# Editing a minibinder against a YuzF family protein

The starting design is a helical, 73-residue minibinder that sits against a YuzF family protein from Psychrobacillus.

Target sequence, possibly one domain of the protein: MNERSSVEFVSPFDGYVFQAAESLIGTNIAVQTTKNILQGKLTAVAPDHLVVNVGGVPFYVRIQAIVWISPNISK

Starting binder: PSADEIVREAVRLLREGSEEKLMEAFDILMDAVENGEYEVLEKFKEAIENGEAPRYRASQVLIVLRIEAAKRQ

The two are predicted to dock like this:
């Protein structure tokens, strides 16, 4: 019976990223993507994307498109 | 080792592309963070932005490192 590990995470490190991002839910962050920078509240984390609420508008950001995240942008 | 040497080694490991090397790169950067050597974070970020590090995996490593560093402040 083949492993079903591909359902959630292909690599154990993907789990670390998911876990770390979950710890930021509810906080204001800055996310630099390949195209722009978003500053807003992190409202949801999924295995392949984040949801950042900017001024009441949800932005869905693919994790593959993220260059970096700054947690606690207010310090 | 200096922050520059640490980051250079992490980038070298990440460029090899294997899961094992990803974990090694993470471990050496995380060790620096645990020792309070936070300047590795900005240097590593710049390596990503300059295209020296392979963006997808390097960005994931940086995400985790910055979150862990913030917890220690």
């Amino acid at each position: 019976m083949n492993e079903r590990s591909s359902v959630e995470f292909v690599s154990p490190f993907d789990g670390y990223v998911f876990q770390a991002a979950e710890s930021l839910i509810g906080t204001n962050i800055a996310v630099q993507t390949t195209k722009n920078i978003l500053q807003g509240k992190l409202t949801a984390v999924a295995p392949d994307h984040l949801v950042v609420n900017v001024g009441g508008v949800p932005f869905y950001v693919r994790i593959q498109a993220i260059v970096w995240i700054s947690p606690n942008i207010s310090k | 080792p200096s922050a520059d040497e640490i980051v250079r080694e992490a980038v070298r490991l990440l460029r090899e592309g294997s899961e094992e090397k990803l974990m090694e790169a993470f471990d050496i950067l995380m060790d620096a963070v645990e020792n309070g050597e936070y300047e590795v974070l900005e240097k590593f970020k710049e390596a990503i932005e300059n295209g020296e590090a392979p963006r997808y995996r390097a960005s994931q490593v940086l995400i985790v490192l910055r979150i862990e560093a913030a917890k220690r402040q």

Binder helix 2 gathers around target Phe13. Helix 4 runs across target Phe13, Tyr16, Val17, Ala20 and Leu24 and alongside the stretch from Gln64 to Pro71, while helix 3 reaches target Trp68. All structures and binding outcomes here are computed, not measured. The starting design is our first running best.

## 1. Y56L

Binder Tyr56, in helix 4, rests against target Gln64. Compared with the running best, Y56L produces far looser predicted binding. No reliable pose emerges, so we can only infer that leucine cannot replace the broad tyrosine ring or its hydroxyl.

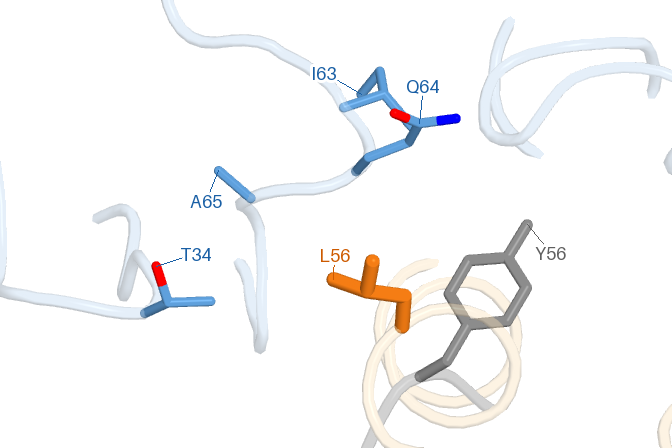
Y56L near target Thr34, Ile63, Gln64 and Ala65, with the old side chain gray, the new one orange and target residues blue. Only one of the repeated predictions is pictured each time, with dashes for its possible hydrogen bonds; the discussion ignores those that don't recur across predictions.

## 2. L22Y/K45H

Binder Leu22, in helix 2, touches target Phe13, and binder Lys45, in helix 3, lies against target Trp68. After L22Y/K45H, the binder is predicted to hold on far more loosely than the running best does. Its placement is uncertain, and neither edit can be blamed alone.

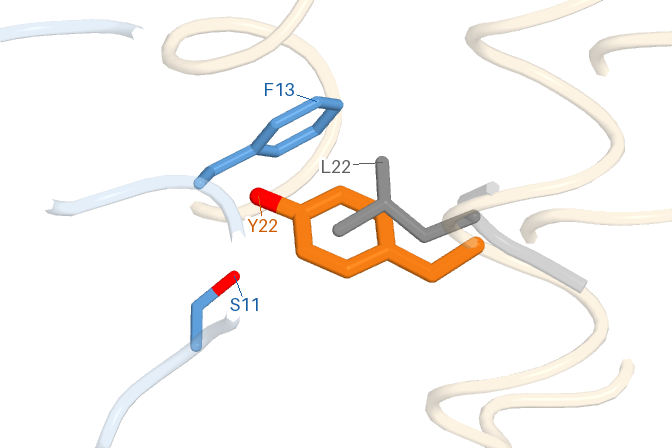
L22Y near target Ser11 and Phe13.

## 3. K45Y

Here only binder Lys45, beside target Trp68, changes. The K45Y variant shows much poorer predicted binding, with no dependable pose. A flexible chain may fit along the tryptophan where a rigid ring cannot.

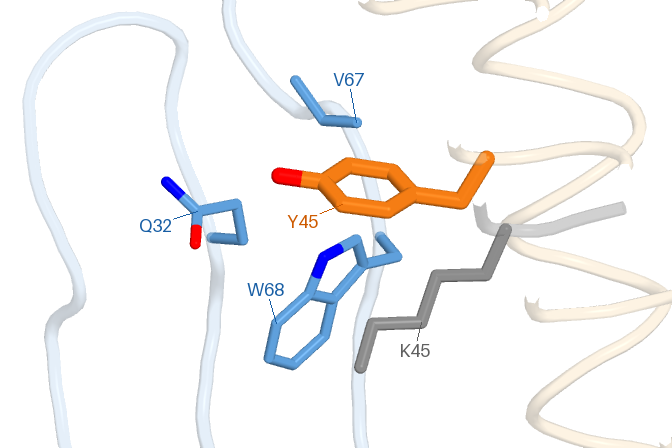
K45Y near target Gln32, Val67 and Trp68.

## 4. S59P

Binder Ser59, in helix 4, hydrogen-bonds to the backbone of target Ile66 and Val67 and nestles against Val67. Carrying S59P, the binder falls far short of the running best in modelled binding and has no convincing pose. Proline lacks the hydroxyl and disrupts helices, and either could explain the loss.

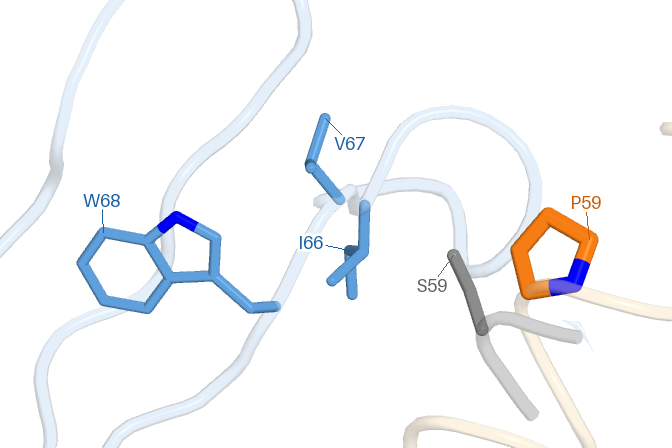
S59P near target Ile66, Val67 and Trp68.

## 5. M23H

Binder Met23, in helix 2, contacts target Phe13 and Tyr16. The M23H form is predicted to grip the target more tightly and becomes the running best. His23 keeps only the Phe13 contact. Its compact, polar ring may suit that aromatic neighbor, though the contacts alone do not explain the gain.

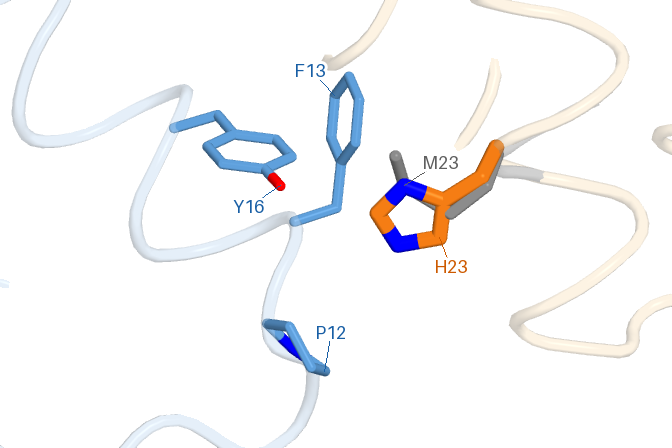
M23H near target Pro12, Phe13 and Tyr16.

## 6. L22R

Binder Leu22 leans on target Phe13. Compared with the running best, which now carries M23H, L22R produces looser predicted binding. Arg22 still touches Phe13, but binder Glu19 loses its hydrogen bond to target Ser11, binder His23 its Phe13 contact, and binder Arg57 its salt bridge to target Asp14. The long, charged side chain may unsettle its neighbors.

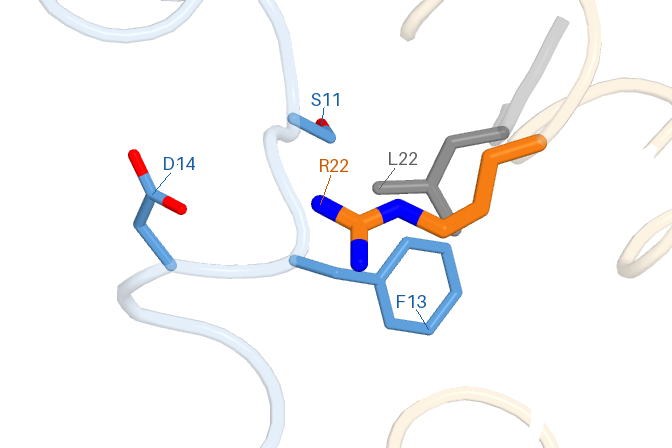
L22R near target Ser11, Phe13 and Asp14.

## 7. Y56H/I63V

In binder helix 4, Tyr56 meets target Gln64, and Ile63 meets target Ile66 and Ile69. After Y56H/I63V, the binder is expected to hold on much more loosely than the running best does. There is no trustworthy pose. Both side chains shrink, perhaps leaving gaps, but their effects cannot be separated.

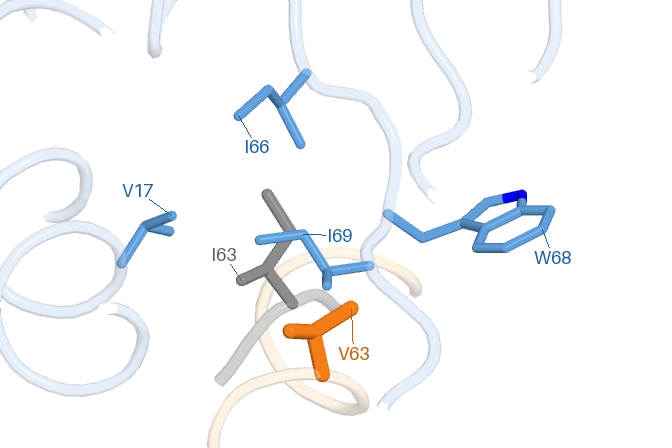
I63V near target Val17, Ile66, Trp68 and Ile69.

## 8. Y56N/V61L

Binder Tyr56 borders target Gln64, while binder Val61, also in helix 4, touches target Phe13. The Y56N/V61L variant shows far poorer predicted binding and cannot be placed reliably. Either edit could be responsible, although the result fits a need for tyrosine at position 56.

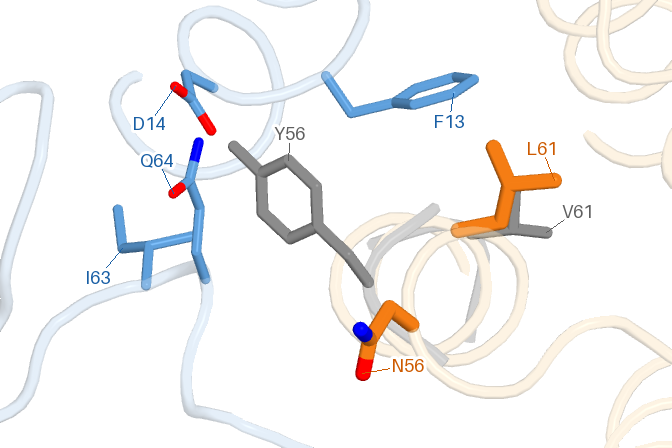
Y56N/V61L near target Phe13, Asp14, Ile63 and Gln64.

## 9. V61I

This edit adds one carbon to binder Val61, next to target Phe13. The binder carrying V61I greatly underperforms the running best in computed binding. Ile61 still reaches Phe13, but binder Val64 loses that ring, and binder Gln60 loses a hydrogen bond to target Asp14. Space here is probably too tight for extra bulk.

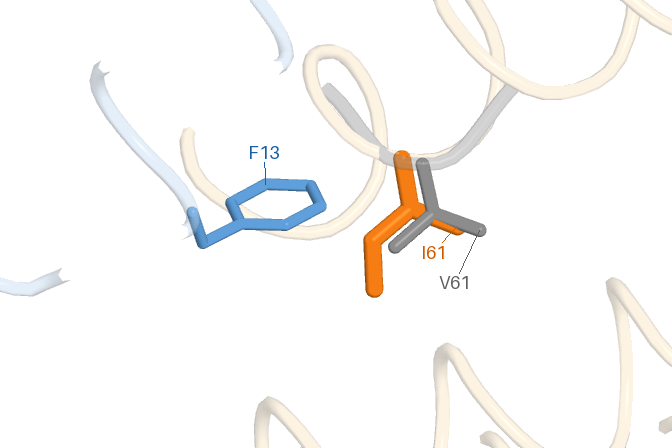
V61I beside target Phe13.

## 10. V61I/I63W

Binder Val61 abuts target Phe13, and binder Ile63 lies against target Ile66 and Ile69. The V61I/I63W form is predicted to grip far less tightly than the running best, and its pose is unresolved. Because V61I is very costly alone, this says little about the tryptophan.

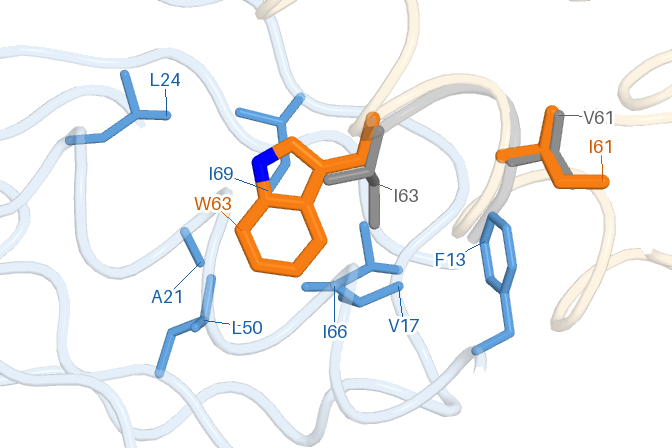
V61I/I63W laid onto the earlier design's pose, near target Phe13, Val17, Ala21, Leu24, Leu50, Ile66 and Ile69.

## 11. L22R/R66N

Binder Leu22 contacts target Phe13, while binder Arg66, in helix 4, only grazes target Ile69, Ser70 and Pro71. Compared with the running best, L22R/R66N produces tighter predicted binding, and both edits are carried forward with M23H.

Arg22 keeps the Phe13 contact and Asn66 hydrogen-bonds to the backbone of target Ile69, although binder Arg57 loses its salt bridge to target Asp14. Since L22R alone hurts in the same background, the improvement points to R66N, whose short amide seems well placed for the strand's backbone. Its effect without Arg22 is untested.

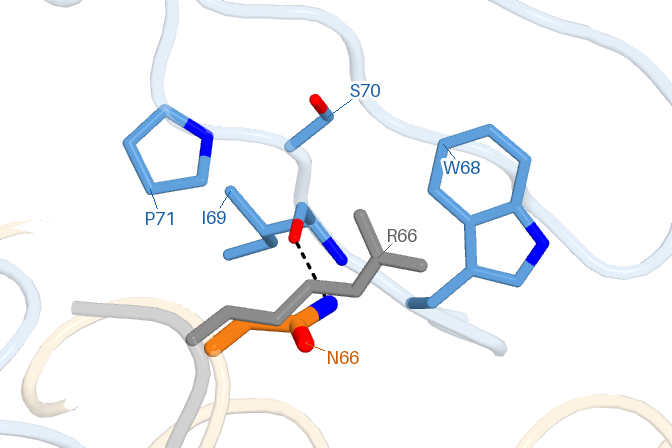
R66N near target Trp68, Ile69, Ser70 and Pro71.

## 12. K71E

Binder Lys71, near the end of helix 4, brushes target Ser23. After K71E, the binder is predicted to hold on more loosely than the running best does. Glu71 hydrogen-bonds to Ser23 and binder Ile63 gains contact with target Val17, but binder Ser59 loses its bond to the backbone of target Ile66. A peripheral bond may be poor compensation for a central one.

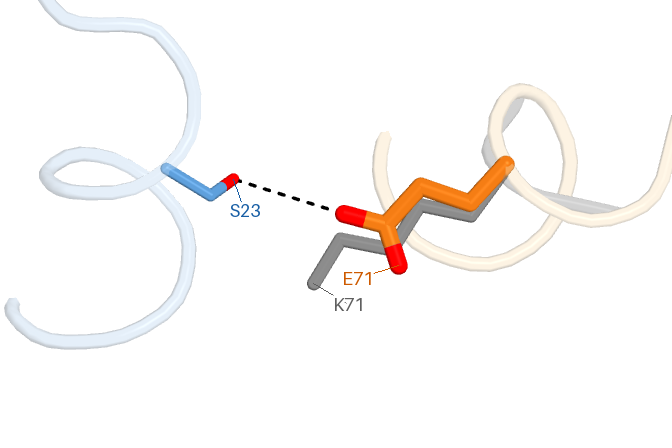
K71E beside target Ser23.

## 13. E19Q

In the running best, binder Glu19 of helix 2 only skims target Ser11, Pro12 and Phe13. The E19Q form is predicted to grip more tightly and becomes the running best.

Gln19 settles against target Pro12 and hydrogen-bonds to the Phe13 backbone. Binder His23 gains contact with target Val10 and a bond to the Ser11 backbone. Binder Ile63 reaches target Val17, while binder Arg55 leaves target Thr34. Removing a negative charge near target Asp14 may let helix 2 seat more closely.

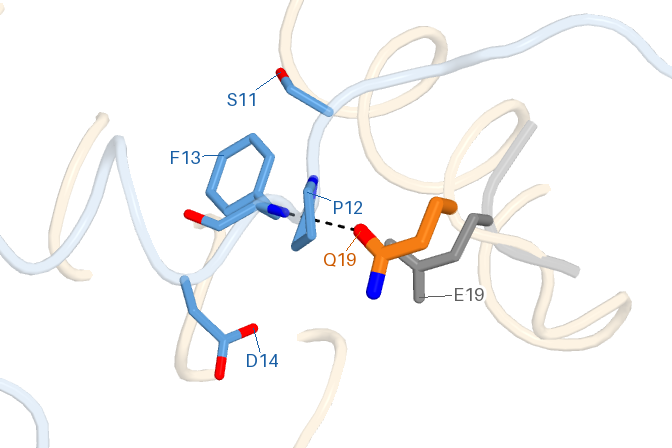
E19Q near target Ser11, Pro12, Phe13 and Asp14.

## 14. I48V/L62F

Binder Ile48, in helix 3, scarcely reaches target Val67, and binder Leu62, in helix 4, presses against target Trp68. The I48V/L62F variant shows poorer predicted binding. Both new residues keep those contacts, binder Glu49 gains packing with Trp68, and binder Lys71 bonds to target Ser23. However, binder Gln19 and His23 lose their backbone bonds, and His23 leaves target Val10. Together the edits may tilt the binder at helix 2's expense.

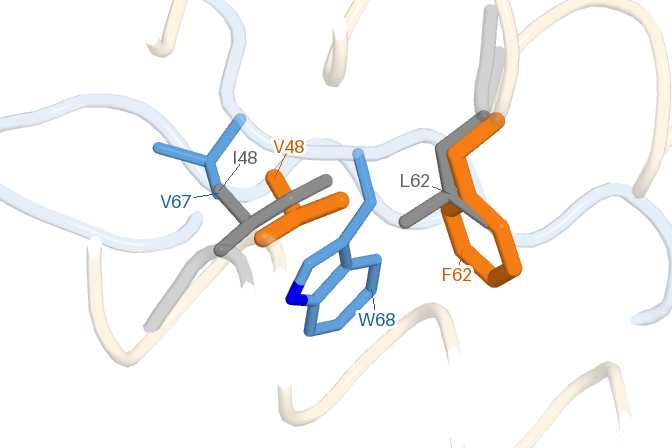
I48V/L62F near target Val67 and Trp68.

## 15. I28L/K45R

Binder Ile28, in helix 2, has no lasting target contact, while binder Lys45 flanks target Trp68. Carrying I28L/K45R, the binder roughly matches the running best in predicted binding, and neither edit is kept. Leu28 stays off the interface and Arg45 lies against Trp68, plausibly because arginine is also long, flexible and positive.

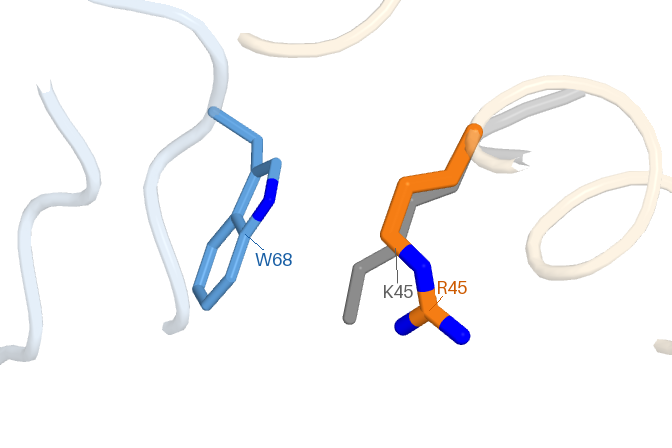
K45R beside target Trp68.

## 16. E37R/K45R

Binder Glu37 sits in a loop without persistent target contact, and binder Lys45 touches target Trp68. Compared with the running best, E37R/K45R produces looser predicted binding. Arg37 finds no stable partner on the target, Arg45 keeps Trp68, and binder Arg55 regains target Thr34. Since the previous variant tolerates K45R, suspicion falls on E37R.

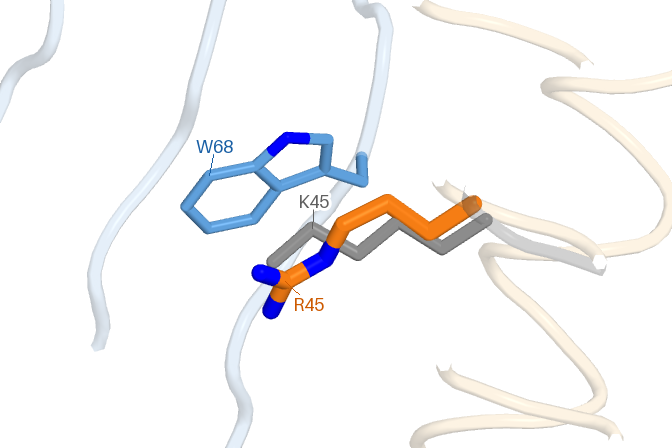
K45R next to target Trp68.

## 17. E37R

Now the charge of binder Glu37, off the interface, is reversed alone. After E37R, the binder is expected to hold on more loosely than the running best does. Arg37 still does not engage the target. Binder Arg55 regains target Thr34, and binder His23 loses target Val10. The cost is probably indirect, through charge or loop shape.

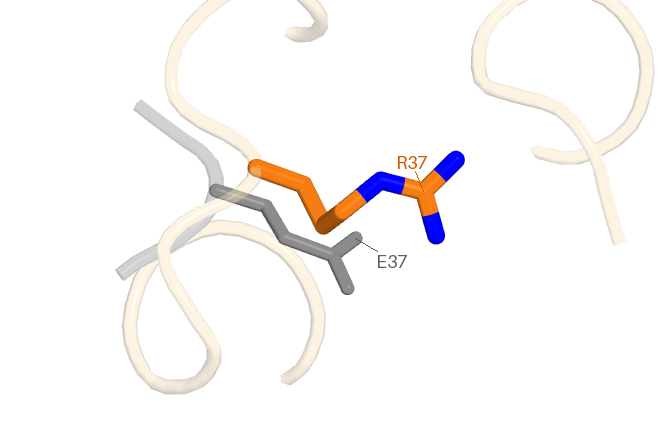
E37R, with no target residue close enough to draw.

## 18. I28L

Binder Ile28, which makes no consistent target contact, becomes its isomer leucine. The I28L variant shows essentially unchanged predicted binding and is not kept. Leu28 likewise stays off the interface, which probably explains the tolerance.

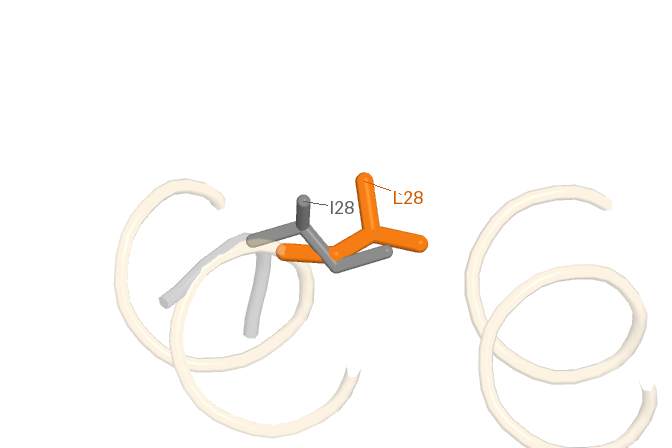
I28L, with no target residue near enough to show.

## The final design and what the target wants

The overall best carries E19Q/L22R/M23H/R66N. It is predicted to bind far better than the start, with a confidently modelled interface.

Final binder: PSADEIVREAVRLLREGSQEKRHEAFDILMDAVENGEYEVLEKFKEAIENGEAPRYRASQVLIVLNIEAAKRQ

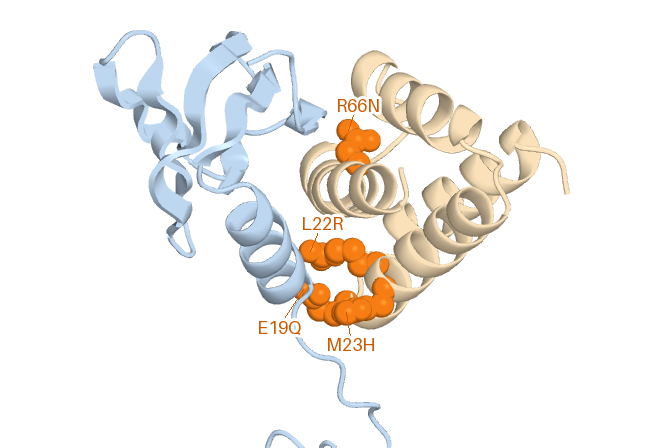
The final complex, with the target pale blue, the binder pale orange and side chains that differ from the start as orange spheres.

The predictions favor a close fit around target Phe13, supplied by binder Arg22, His23, Phe26, Gln60, Val61 and Val64. Position 61 does best as valine, since even isoleucine is very costly. Hydrophobic binder Ile63, Val64 and Ile67 cover the adjoining target patch, including Val17, Ala20, Leu24, Ile66 and Ile69.

They also favor polar side chains that reach the target's backbone: binder Gln19 and His23 at target Phe13 and Ser11, and binder Arg55, Ser59 and Asn66 along target Gln64 to Ile69. Tyrosine is preferred at binder position 56, against target Gln64. Target Trp68 appears to suit leucine at binder position 62 and a long, positive side chain at 45.

The predictions argue against proline at binder position 59, a ring at 45, added bulk at 61, arginine at 22 without Asn66, and charge reversal at 37 or 71. Above all, they discourage gaining a contact in one place at the cost of hydrogen bonds to the target's backbone in another.